Our starting design was a 65-residue minibinder that laid two helices against an 8-oxo-dGTP diphosphatase from Paenibacillaceae.

The target: MNRFSLHCAVNLILLQGKKVLLLQRKQTGFSDGLFGVAGGHVEGKEPAKSALIREVQEEINIQLAPKQLDLVVSVHRKLEHSEYIDLFFTSDSWSGDLRNNEPHKHNCYAWYPINDLPRETMPLVQDAIQSYLKGINYFEMGWDF

The starting binder: MSRRERRRYERRLLRKARSLRRRMQEVKERRDNSGGDDEEIDEEYDELYTQLQDVLYFLRRLAQQ

In silico complex, binder last:
């Protein structure tokens, strides 16, 4: 084995007052699916903030500038065949009209109190939001020995 | 939630976990037959892996209530 590489994902904690925007994923086996945030992969030859701006425009039809994004939590996540660095950015300002641009992937988009997320929120997202609220900017997931 | 609702939810989570494990095994078999090192197959497996870890998380949390 030569050099190790890992993936980078970017995630938006979009804030309006004391609420955060969550997206309910369409999932086989759960009638309602899990709640997560807008985001996606960094696809090479692009800065992380540019990747997030691209994904957010595609998914929820809003425009963000790099200065509107603050990195608040990073997660080193271990899977079976890969590892991720998951970057979580906050923003409380944007332009455009928020809408679900990917109805084949998501059931709905809705605002939830940041201190009272739905029960079936993706654990990664729930833990990242809790870390943000506590001012903890880094944690690890999937490394149980 | 009622005890009946909790038990129904738990059974649904257990069925989902078994389904995810079965699908992961099928993907693993395709990976082995292709000689490994197929990024798309590995991504498919890790998506299922993530879903399984999430289901197991909810099962653990349910057991603590």
């Amino acid at each position: 084995m030569n050099r190790f590489s890992l993936h980078c994902a970017v995630n938006l904690i979009l804030l309006q007052g004391k609420k955060v925007l969550l997206l309910q994923r369409k999932q086989t086996g759960f009638s309602d699916g899990l709640f997560g945030v807008a985001g996606g992969h960094v696809e090479g030859k692009e800065p992380a903030k540019s990747a997030l701006i691209r994904e957010v425009q595609e998914e929820i039809n809003i425009q963000l500038a790099p200065k509107q994004l603050d990195l608040v939590v990073s997660v080193h996540r271990k899977l079976e065949h890969s590892e991720y660095i998951d970057l979580f950015f906050t923003s409380d300002s944007w332009s455009g009209d928020l809408r679900n641009n990917e109805p084949h992937k998501h059931n709905c988009y809705a605002w939830y109190p940041i201190n009272d997320l739905p029960r079936e929120t993706m654990p990664l997202v729930q833990d990242a939001i809790q870390s943000y609220l506590k001012g903890i900017n880094y944690f690890e997931m999937g490394w149980d020995f | 939630m009622s005890r009946r609702e909790r038990r129904r939810y738990e059974r649904r989570l257990l069925r989902k976990a078994r389904s995810l494990r079965r699908r992961m095994q099928e993907v693993k078999e395709r990976r082995d037959n292709s000689g490994g090192d197929d990024e798309e197959i590995d991504e498919e497996y890790d998506e299922l892996y993530t879903q399984l870890q999430d289901v197991l998380y909810f099962l653990r949390r349910l057991a603590q209530q």

The binder's second helix made most of the contacts, running from the target's Leu79–Ser82 loop to its Leu34, Pro123 and Gln126. The first helix reached target Phe30, His81 and Glu120. Every structure here, and every gain, loss or tie, was a computational estimate, not a measurement. Each candidate was built from the best design so far, the reference, and compared with it.

## Candidate 1

We began with p.Tyr57Trp and p.Gln65Glu. Binder Tyr57 had rested on target Pro123, while Gln65 had no lasting partner. After these swaps, the binder was predicted to hold the target more tightly, and it became the reference. Trp57 covered target Pro123 and Gln126, and Glu65 formed a salt bridge with target Arg119. The broader ring and the new charge pair could each have helped.

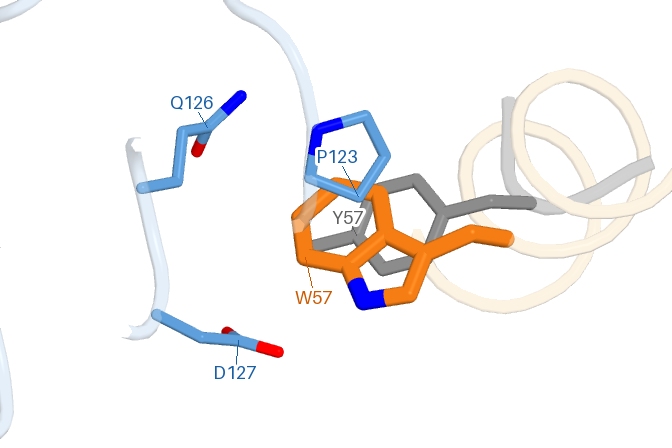
The p.Tyr57Trp swap beside target Pro123, Gln126 and Asp127, with the old side chain gray, the new one orange and target residues blue. Dashes in these pictures mark polar contacts in a single prediction; only those that persist from model to model count as bonds in the text.

## Candidate 2

Next came p.Met1Glu and p.Asp46Phe. Met1 had touched target Arg119. Asp46 had nestled into the target loop, hydrogen-bonding to the backbone of Glu80, His81 and Ser82 and to the Ser82 side chain. The pair left a far weaker predicted binder, which could not be placed reliably. Phenylalanine cannot make those hydrogen bonds, a plausible cause, though the swaps were not separated.

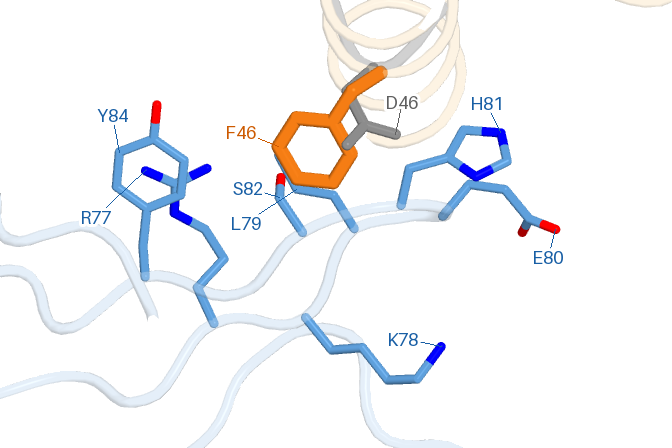
The p.Asp46Phe swap, laid onto the earlier pose, at target Arg77 through Ser82 and Tyr84.

## Candidate 3

This candidate combined p.Phe58Leu with p.Glu65Gln. Phe58 had sat against target Leu34, Glu120 and Pro123, and Glu65 had paired with target Arg119. As a result of the swaps, predicted affinity fell sharply. Leu58 reached only Leu34, Gln65 lost the salt bridge, and the binder settled in a different position. Both the smaller hydrophobic group and the missing charge may have contributed.

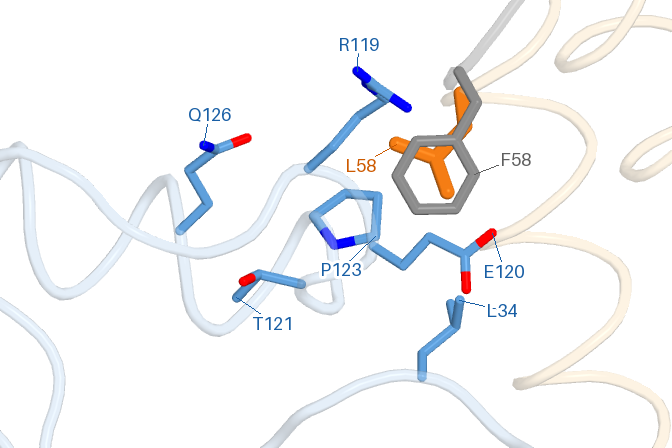
The p.Phe58Leu swap near target Leu34, Glu120 and Pro123.

## Candidate 4

Here the swaps were p.Asp54Asn and p.Phe58Arg, at neighbors that had both touched target Leu34 and Pro123. Carrying them, the binder was expected to bind far less readily. No trustworthy arrangement emerged. Arginine brought a charge to a largely nonpolar patch, which seemed the likelier problem, although this candidate alone could not show it.

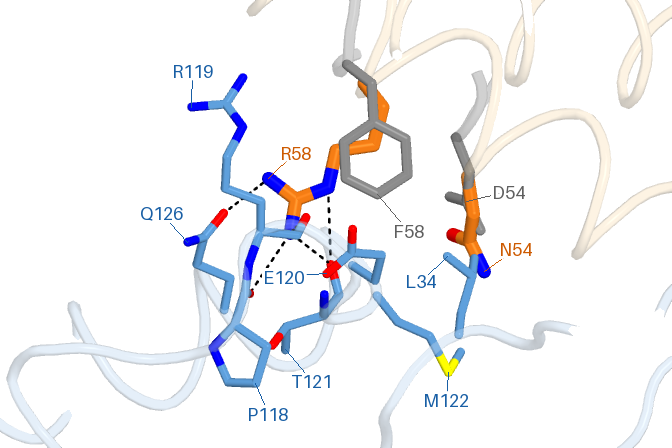
The p.Phe58Arg and p.Asp54Asn swaps near target Leu34 and Pro118 through Met122.

## Candidate 5

On the first helix, p.Arg12Gln replaced an arginine that had formed a salt bridge with target Glu120. The variant showed no real gain or loss in predicted binding, so the reference stayed. Gln12 merely grazed target Ser31. Apparently this bridge was worth little, as is common for charge pairs exposed to water.

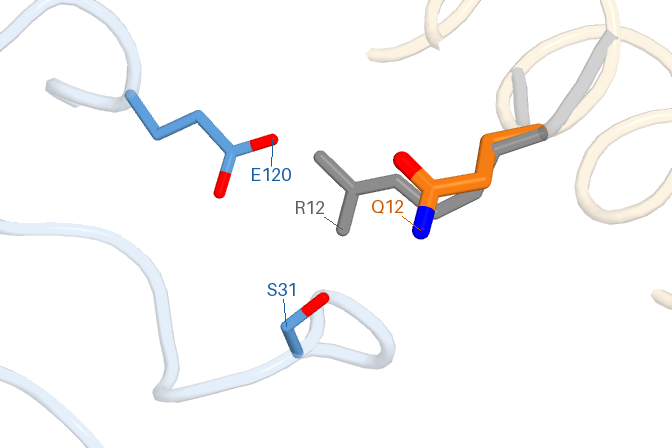
The p.Arg12Gln swap with target Ser31 and Glu120.

## Candidate 6

Then came p.Tyr45Asn, where the ring had leaned on target Glu80 and His81. After the swap, the modelled grip was about as tight as the reference's, and the swap was not kept. Asn45 hydrogen-bonded to both residues, so polar contacts may have compensated for the lost ring.

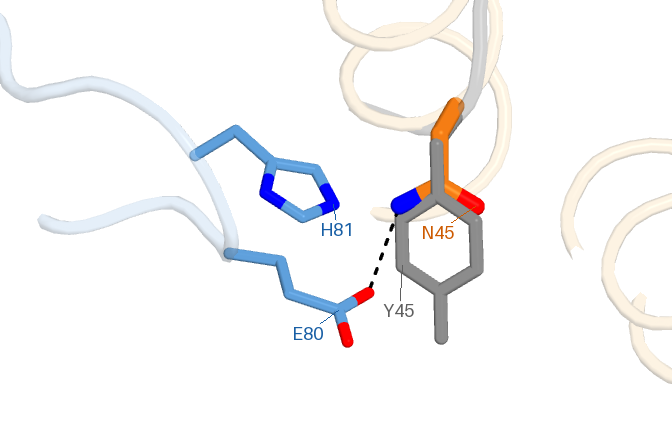
The p.Tyr45Asn swap with target Glu80 and His81.

## Candidate 7

One helical turn along, p.Tyr49Val replaced a ring that had lain against target Leu79 and Glu80. This left a stronger predicted binder, our new reference. Val49 touched target Leu79 and Phe145. Binder Leu52 and Leu56 also met Phe145, and binder Gln53 hydrogen-bonded to the backbone of target Lys78. A compact nonpolar side chain probably let this stretch of helix fit more snugly.

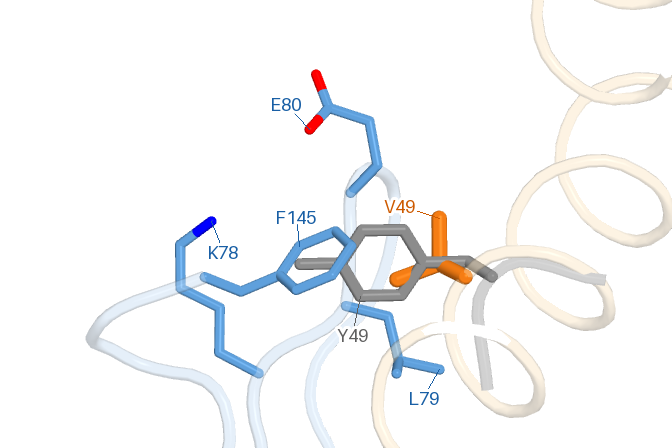
The p.Tyr49Val swap with target Lys78, Leu79, Glu80 and Phe145.

## Candidate 8

The swap p.Phe58Met changed a residue that now contacted target Phe30, Leu34 and Pro123. As a result, computed affinity decreased. Met58 kept Leu34 and Pro123 but missed Phe30, and binder Arg61 lost its hydrogen bond to target Gln126. With only one swap involved, the lesson was clearer: hydrophobicity alone seemed insufficient, and the patch appeared to prefer a broad, rigid ring.

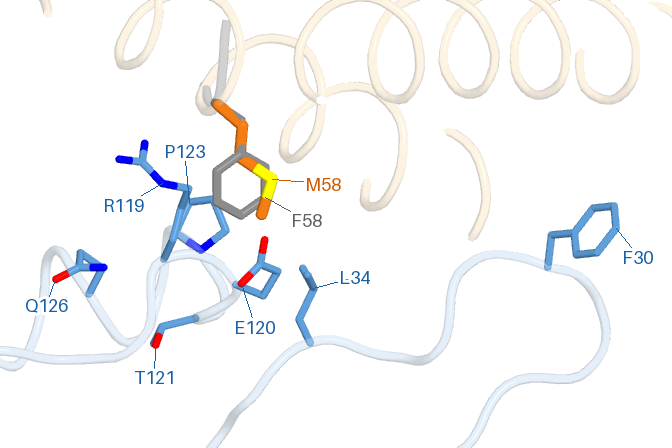
The p.Phe58Met swap near target Phe30, Leu34 and Pro123.

## Candidate 9

This candidate joined p.Tyr9His to p.Tyr45Asn. Tyr9 had hydrogen-bonded to target Glu120, and Tyr45 had rested on target Glu80 and His81. The binder was now predicted to bind less readily. Asn45 repeated its earlier hydrogen bonds, but the shorter His9 found no regular partner. Since p.Tyr45Asn had been neutral on the previous reference, suspicion fell mainly on position 9.

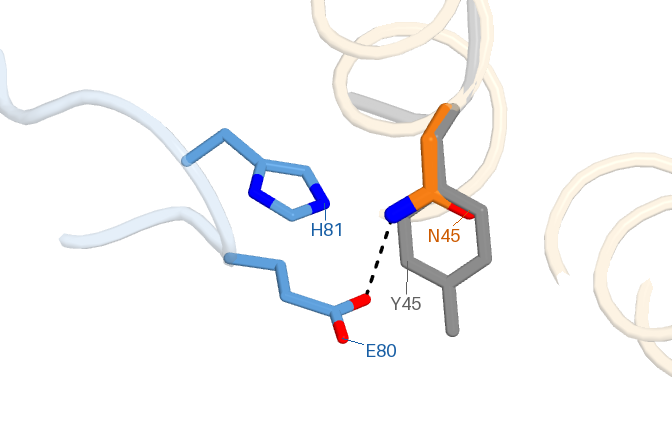
The p.Tyr45Asn swap beside target Glu80 and His81.

## Candidate 10

Next were p.Tyr9Glu and p.Val49Asn, replacing the hydrogen-bond donor to target Glu120 and the valine against target Leu79 and Phe145. This variant was dropped, with worse predicted binding. Glu9 put a negative charge near Glu120, while Asn49 retained Phe145 but lost Leu79. Repulsion and poorer nonpolar contact were both plausible costs.

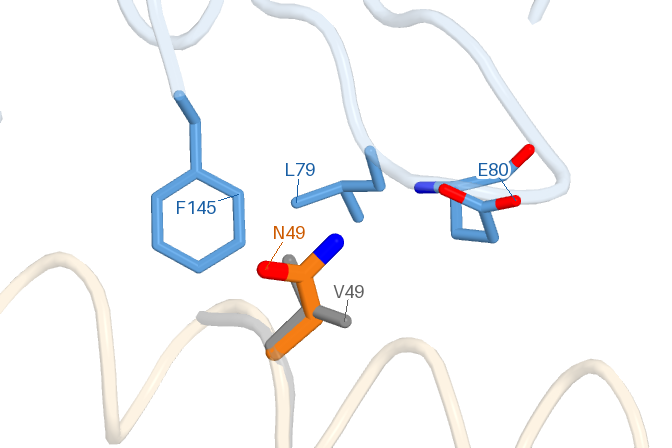
The p.Val49Asn swap with target Leu79, Glu80 and Phe145.

## Candidate 11

Here p.Phe58Met came with p.Glu65Asp, altering the ring on target Phe30, Leu34 and Pro123 and the salt-bridge partner of target Arg119. After both swaps, the predicted hold was far looser. Met58 again missed Phe30, Asp65 lost the bridge, and binder Tyr9 let go of target Glu120. The drop exceeded that of p.Phe58Met alone, suggesting that aspartate, despite its matching charge, was too short.

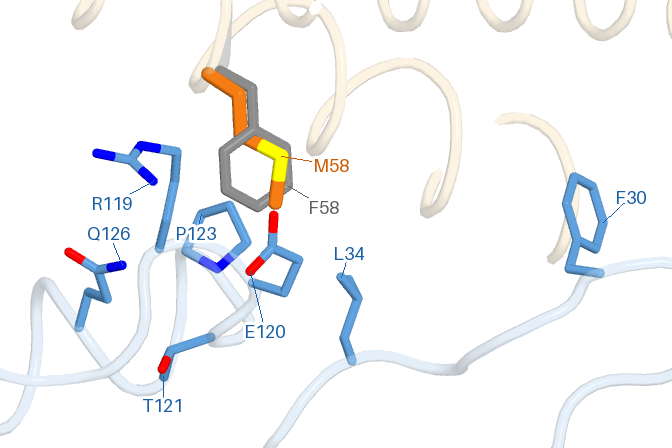
The p.Phe58Met swap among target Phe30, Leu34, Arg119 and Pro123.

## Candidate 12

The swap p.Asp42Lys reversed the charge of a residue touching target His81. It left an equally good binder by prediction, and the reference stood. Lys42 still touched His81, and binder Arg31 gained a hydrogen bond to it. Charge evidently mattered little at position 42.

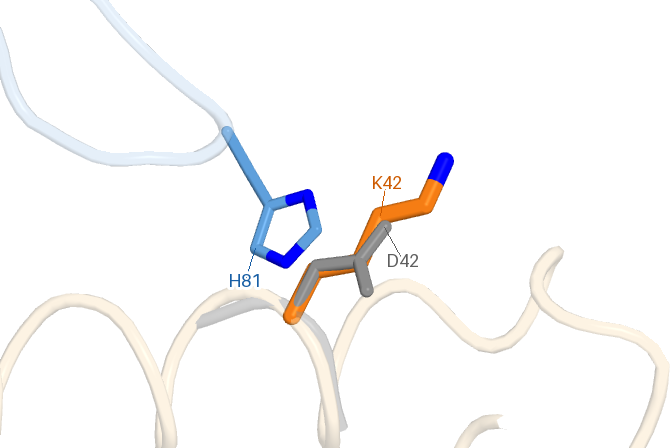
The p.Asp42Lys swap with target His81.

## Candidate 13

This candidate paired p.Asp46Val with p.Val49His. Asp46 had hydrogen-bonded to the target's Glu80–Ser82 stretch, and Val49 had met target Leu79 and Phe145. As a result of the pair, predicted affinity plunged, and the complex could not be modelled with confidence. Valine offers no side-chain hydrogen bonds, and histidine is larger and more polar than the valine it replaced, so either could have been responsible.

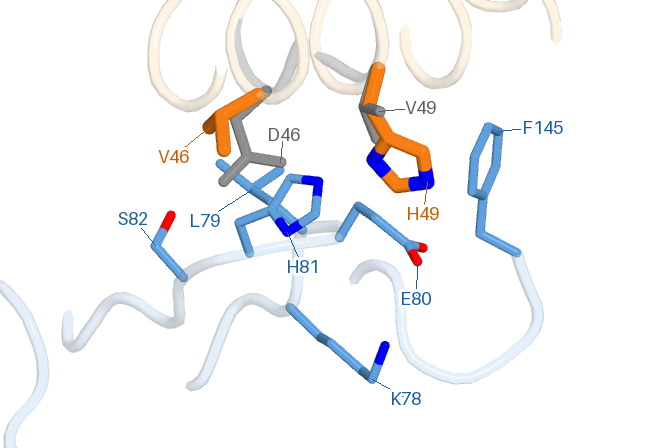
The p.Asp46Val and p.Val49His swaps, laid onto the earlier pose, near target Lys78 through Ser82 and Phe145.

## Candidate 14

Now p.Asp54Asn was tried alone, at a residue resting on target Pro123. The binder was expected to bind much as before, and the swap was set aside. Asn54 kept that contact, though several binder residues slipped off target Phe30. The charge seemed dispensable, which pointed toward p.Phe58Arg as the trouble in candidate 4.

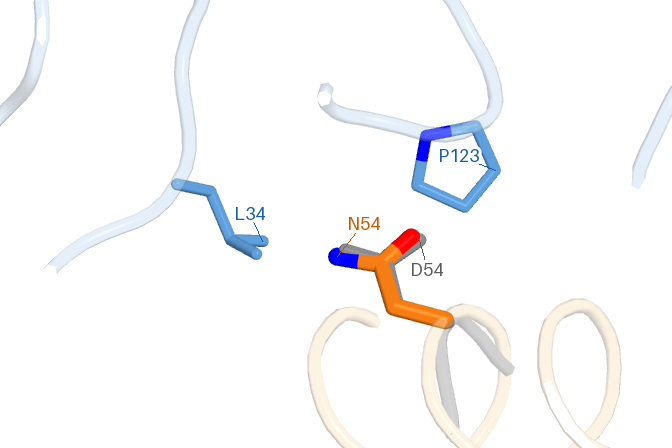
The p.Asp54Asn swap with target Leu34 and Pro123.

## Candidate 15

With p.Lys16Arg, a lysine lying against target Phe30 became arginine. The variant brought neither gain nor loss in the prediction and was not adopted. Arg16 instead touched target Gly29 and hydrogen-bonded to the backbone of target Thr28, apparently an even trade along the same loop.

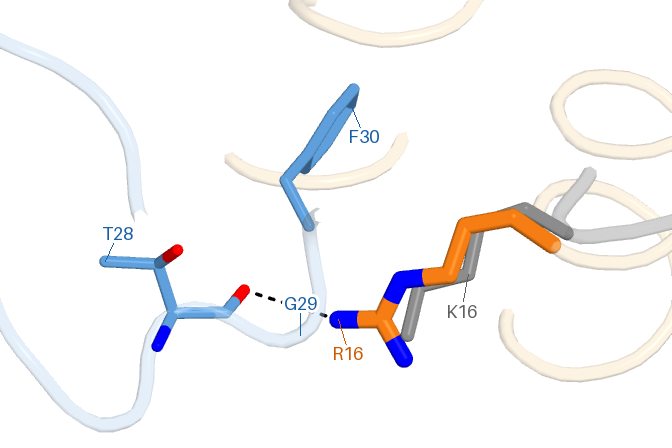
The p.Lys16Arg swap with target Thr28, Gly29 and Phe30.

## Candidate 16

The single swap p.Asp46His replaced the carboxylate that hydrogen-bonded to target Glu80, His81 and Ser82. Afterward, the binder was predicted to hold on far more loosely, and its placement was uncertain. This isolated position 46. A small, negative group is well suited to accepting hydrogen bonds from a loop's backbone amides, and histidine, like phenylalanine and valine, presumably could not reproduce that fit.

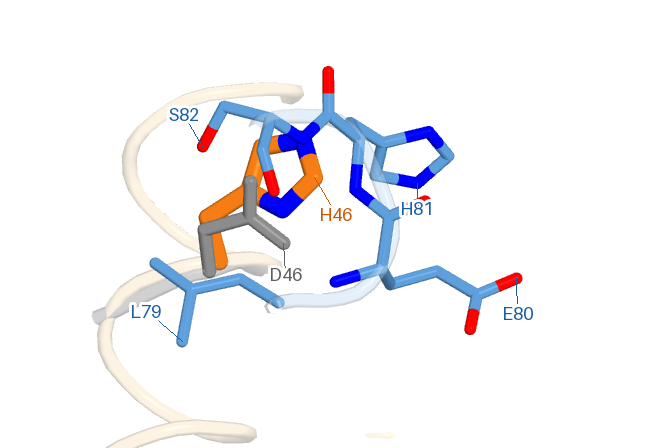
The p.Asp46His swap, laid onto the earlier pose, at target Leu79 through Ser82.

## Candidate 17

Then came p.Gln53Met. The glutamine had touched target Phe145 and hydrogen-bonded to the backbone of target Lys78. The swap left a binder of about equal predicted strength, so the reference remained. Met53 lay against target Met141, Gly142 and Phe145, and this added nonpolar contact may have offset the lost hydrogen bond.

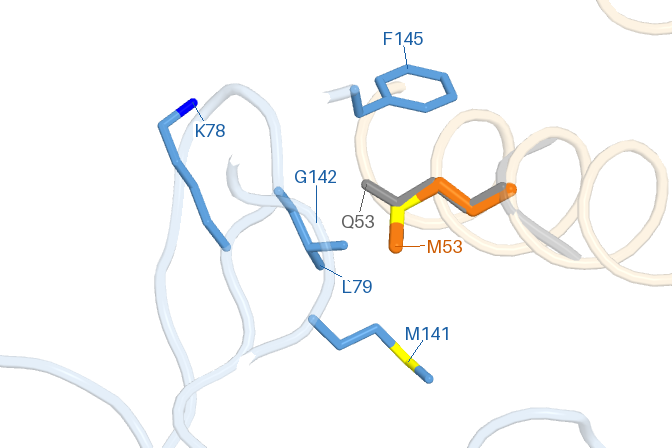
The p.Gln53Met swap with target Lys78, Leu79, Met141, Gly142 and Phe145.

## Candidate 18

The swap p.Arg61Asn removed an arginine that had hydrogen-bonded to target Gln126 and the backbone of target Arg119, while sitting near Arg119's positive charge. Computed affinity held, and the swap was not carried forward. Asn61 made no persistent contact. Relief from repulsion may have balanced the missing hydrogen bonds.

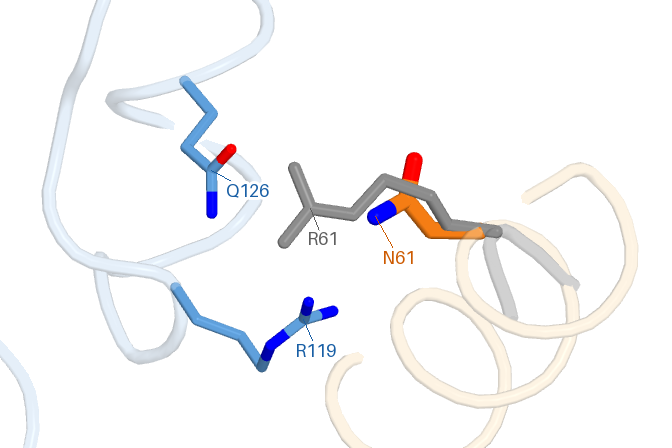
The p.Arg61Asn swap with target Arg119 and Gln126.

## Candidate 19

This candidate combined p.Val49Asn and p.Val55Leu. Val49 had touched target Leu79 and Phe145, and Val55 had touched target Phe30. So changed, the binder was predicted to bind far less readily. It moved on the target, with Asn49 hydrogen-bonding to target Ser82 and Leu55 only brushing target Leu34. Both original nonpolar contacts were gone, though neither swap could be blamed alone.

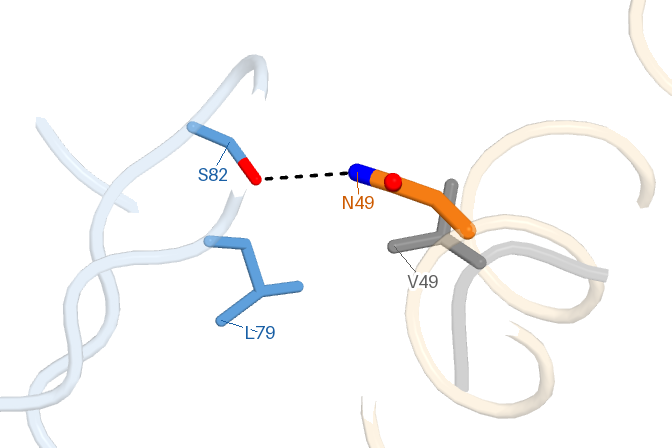
The p.Val49Asn swap, with the old binder laid onto the new pose, near target Leu79 and Ser82.

## What the predictions favored

The best design was candidate 7, carrying p.Tyr49Val, p.Tyr57Trp and p.Gln65Glu. It was predicted to bind far better than the start, with a confidently modelled interface.

Its sequence: MSRRERRRYERRLLRKARSLRRRMQEVKERRDNSGGDDEEIDEEYDELVTQLQDVLWFLRRLAQE

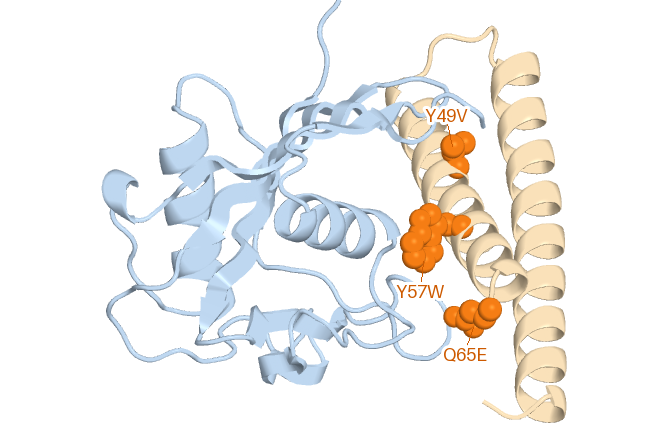
The whole final complex, with the target pale blue, the binder pale orange and side chains that differ from the start as orange spheres.

The predictions favored two anchors on the binder's second helix: Asp46, hydrogen-bonded into the target's Glu80–Ser82 loop, and Phe58, spread over target Phe30, Leu34 and Pro123. Between them, they favored a small nonpolar residue at binder position 49, facing target Leu79 and Phe145. They also supported Trp57 over target Pro123 and Gln126 and a glutamate at 65 long enough to reach target Arg119, although those two arrived together. Tyr9, bonded to target Glu120, appeared worth keeping.

Binder positions 12, 16, 42, 45, 53, 54 and 61 each tolerated the one substitution tried, without predicted gain. The things to avoid were replacing the carboxylate at 46 or the ring at 58 and, on the weaker evidence of paired swaps, putting a polar residue at 49, shortening or neutralizing Glu65, or placing a negative charge beside target Glu120.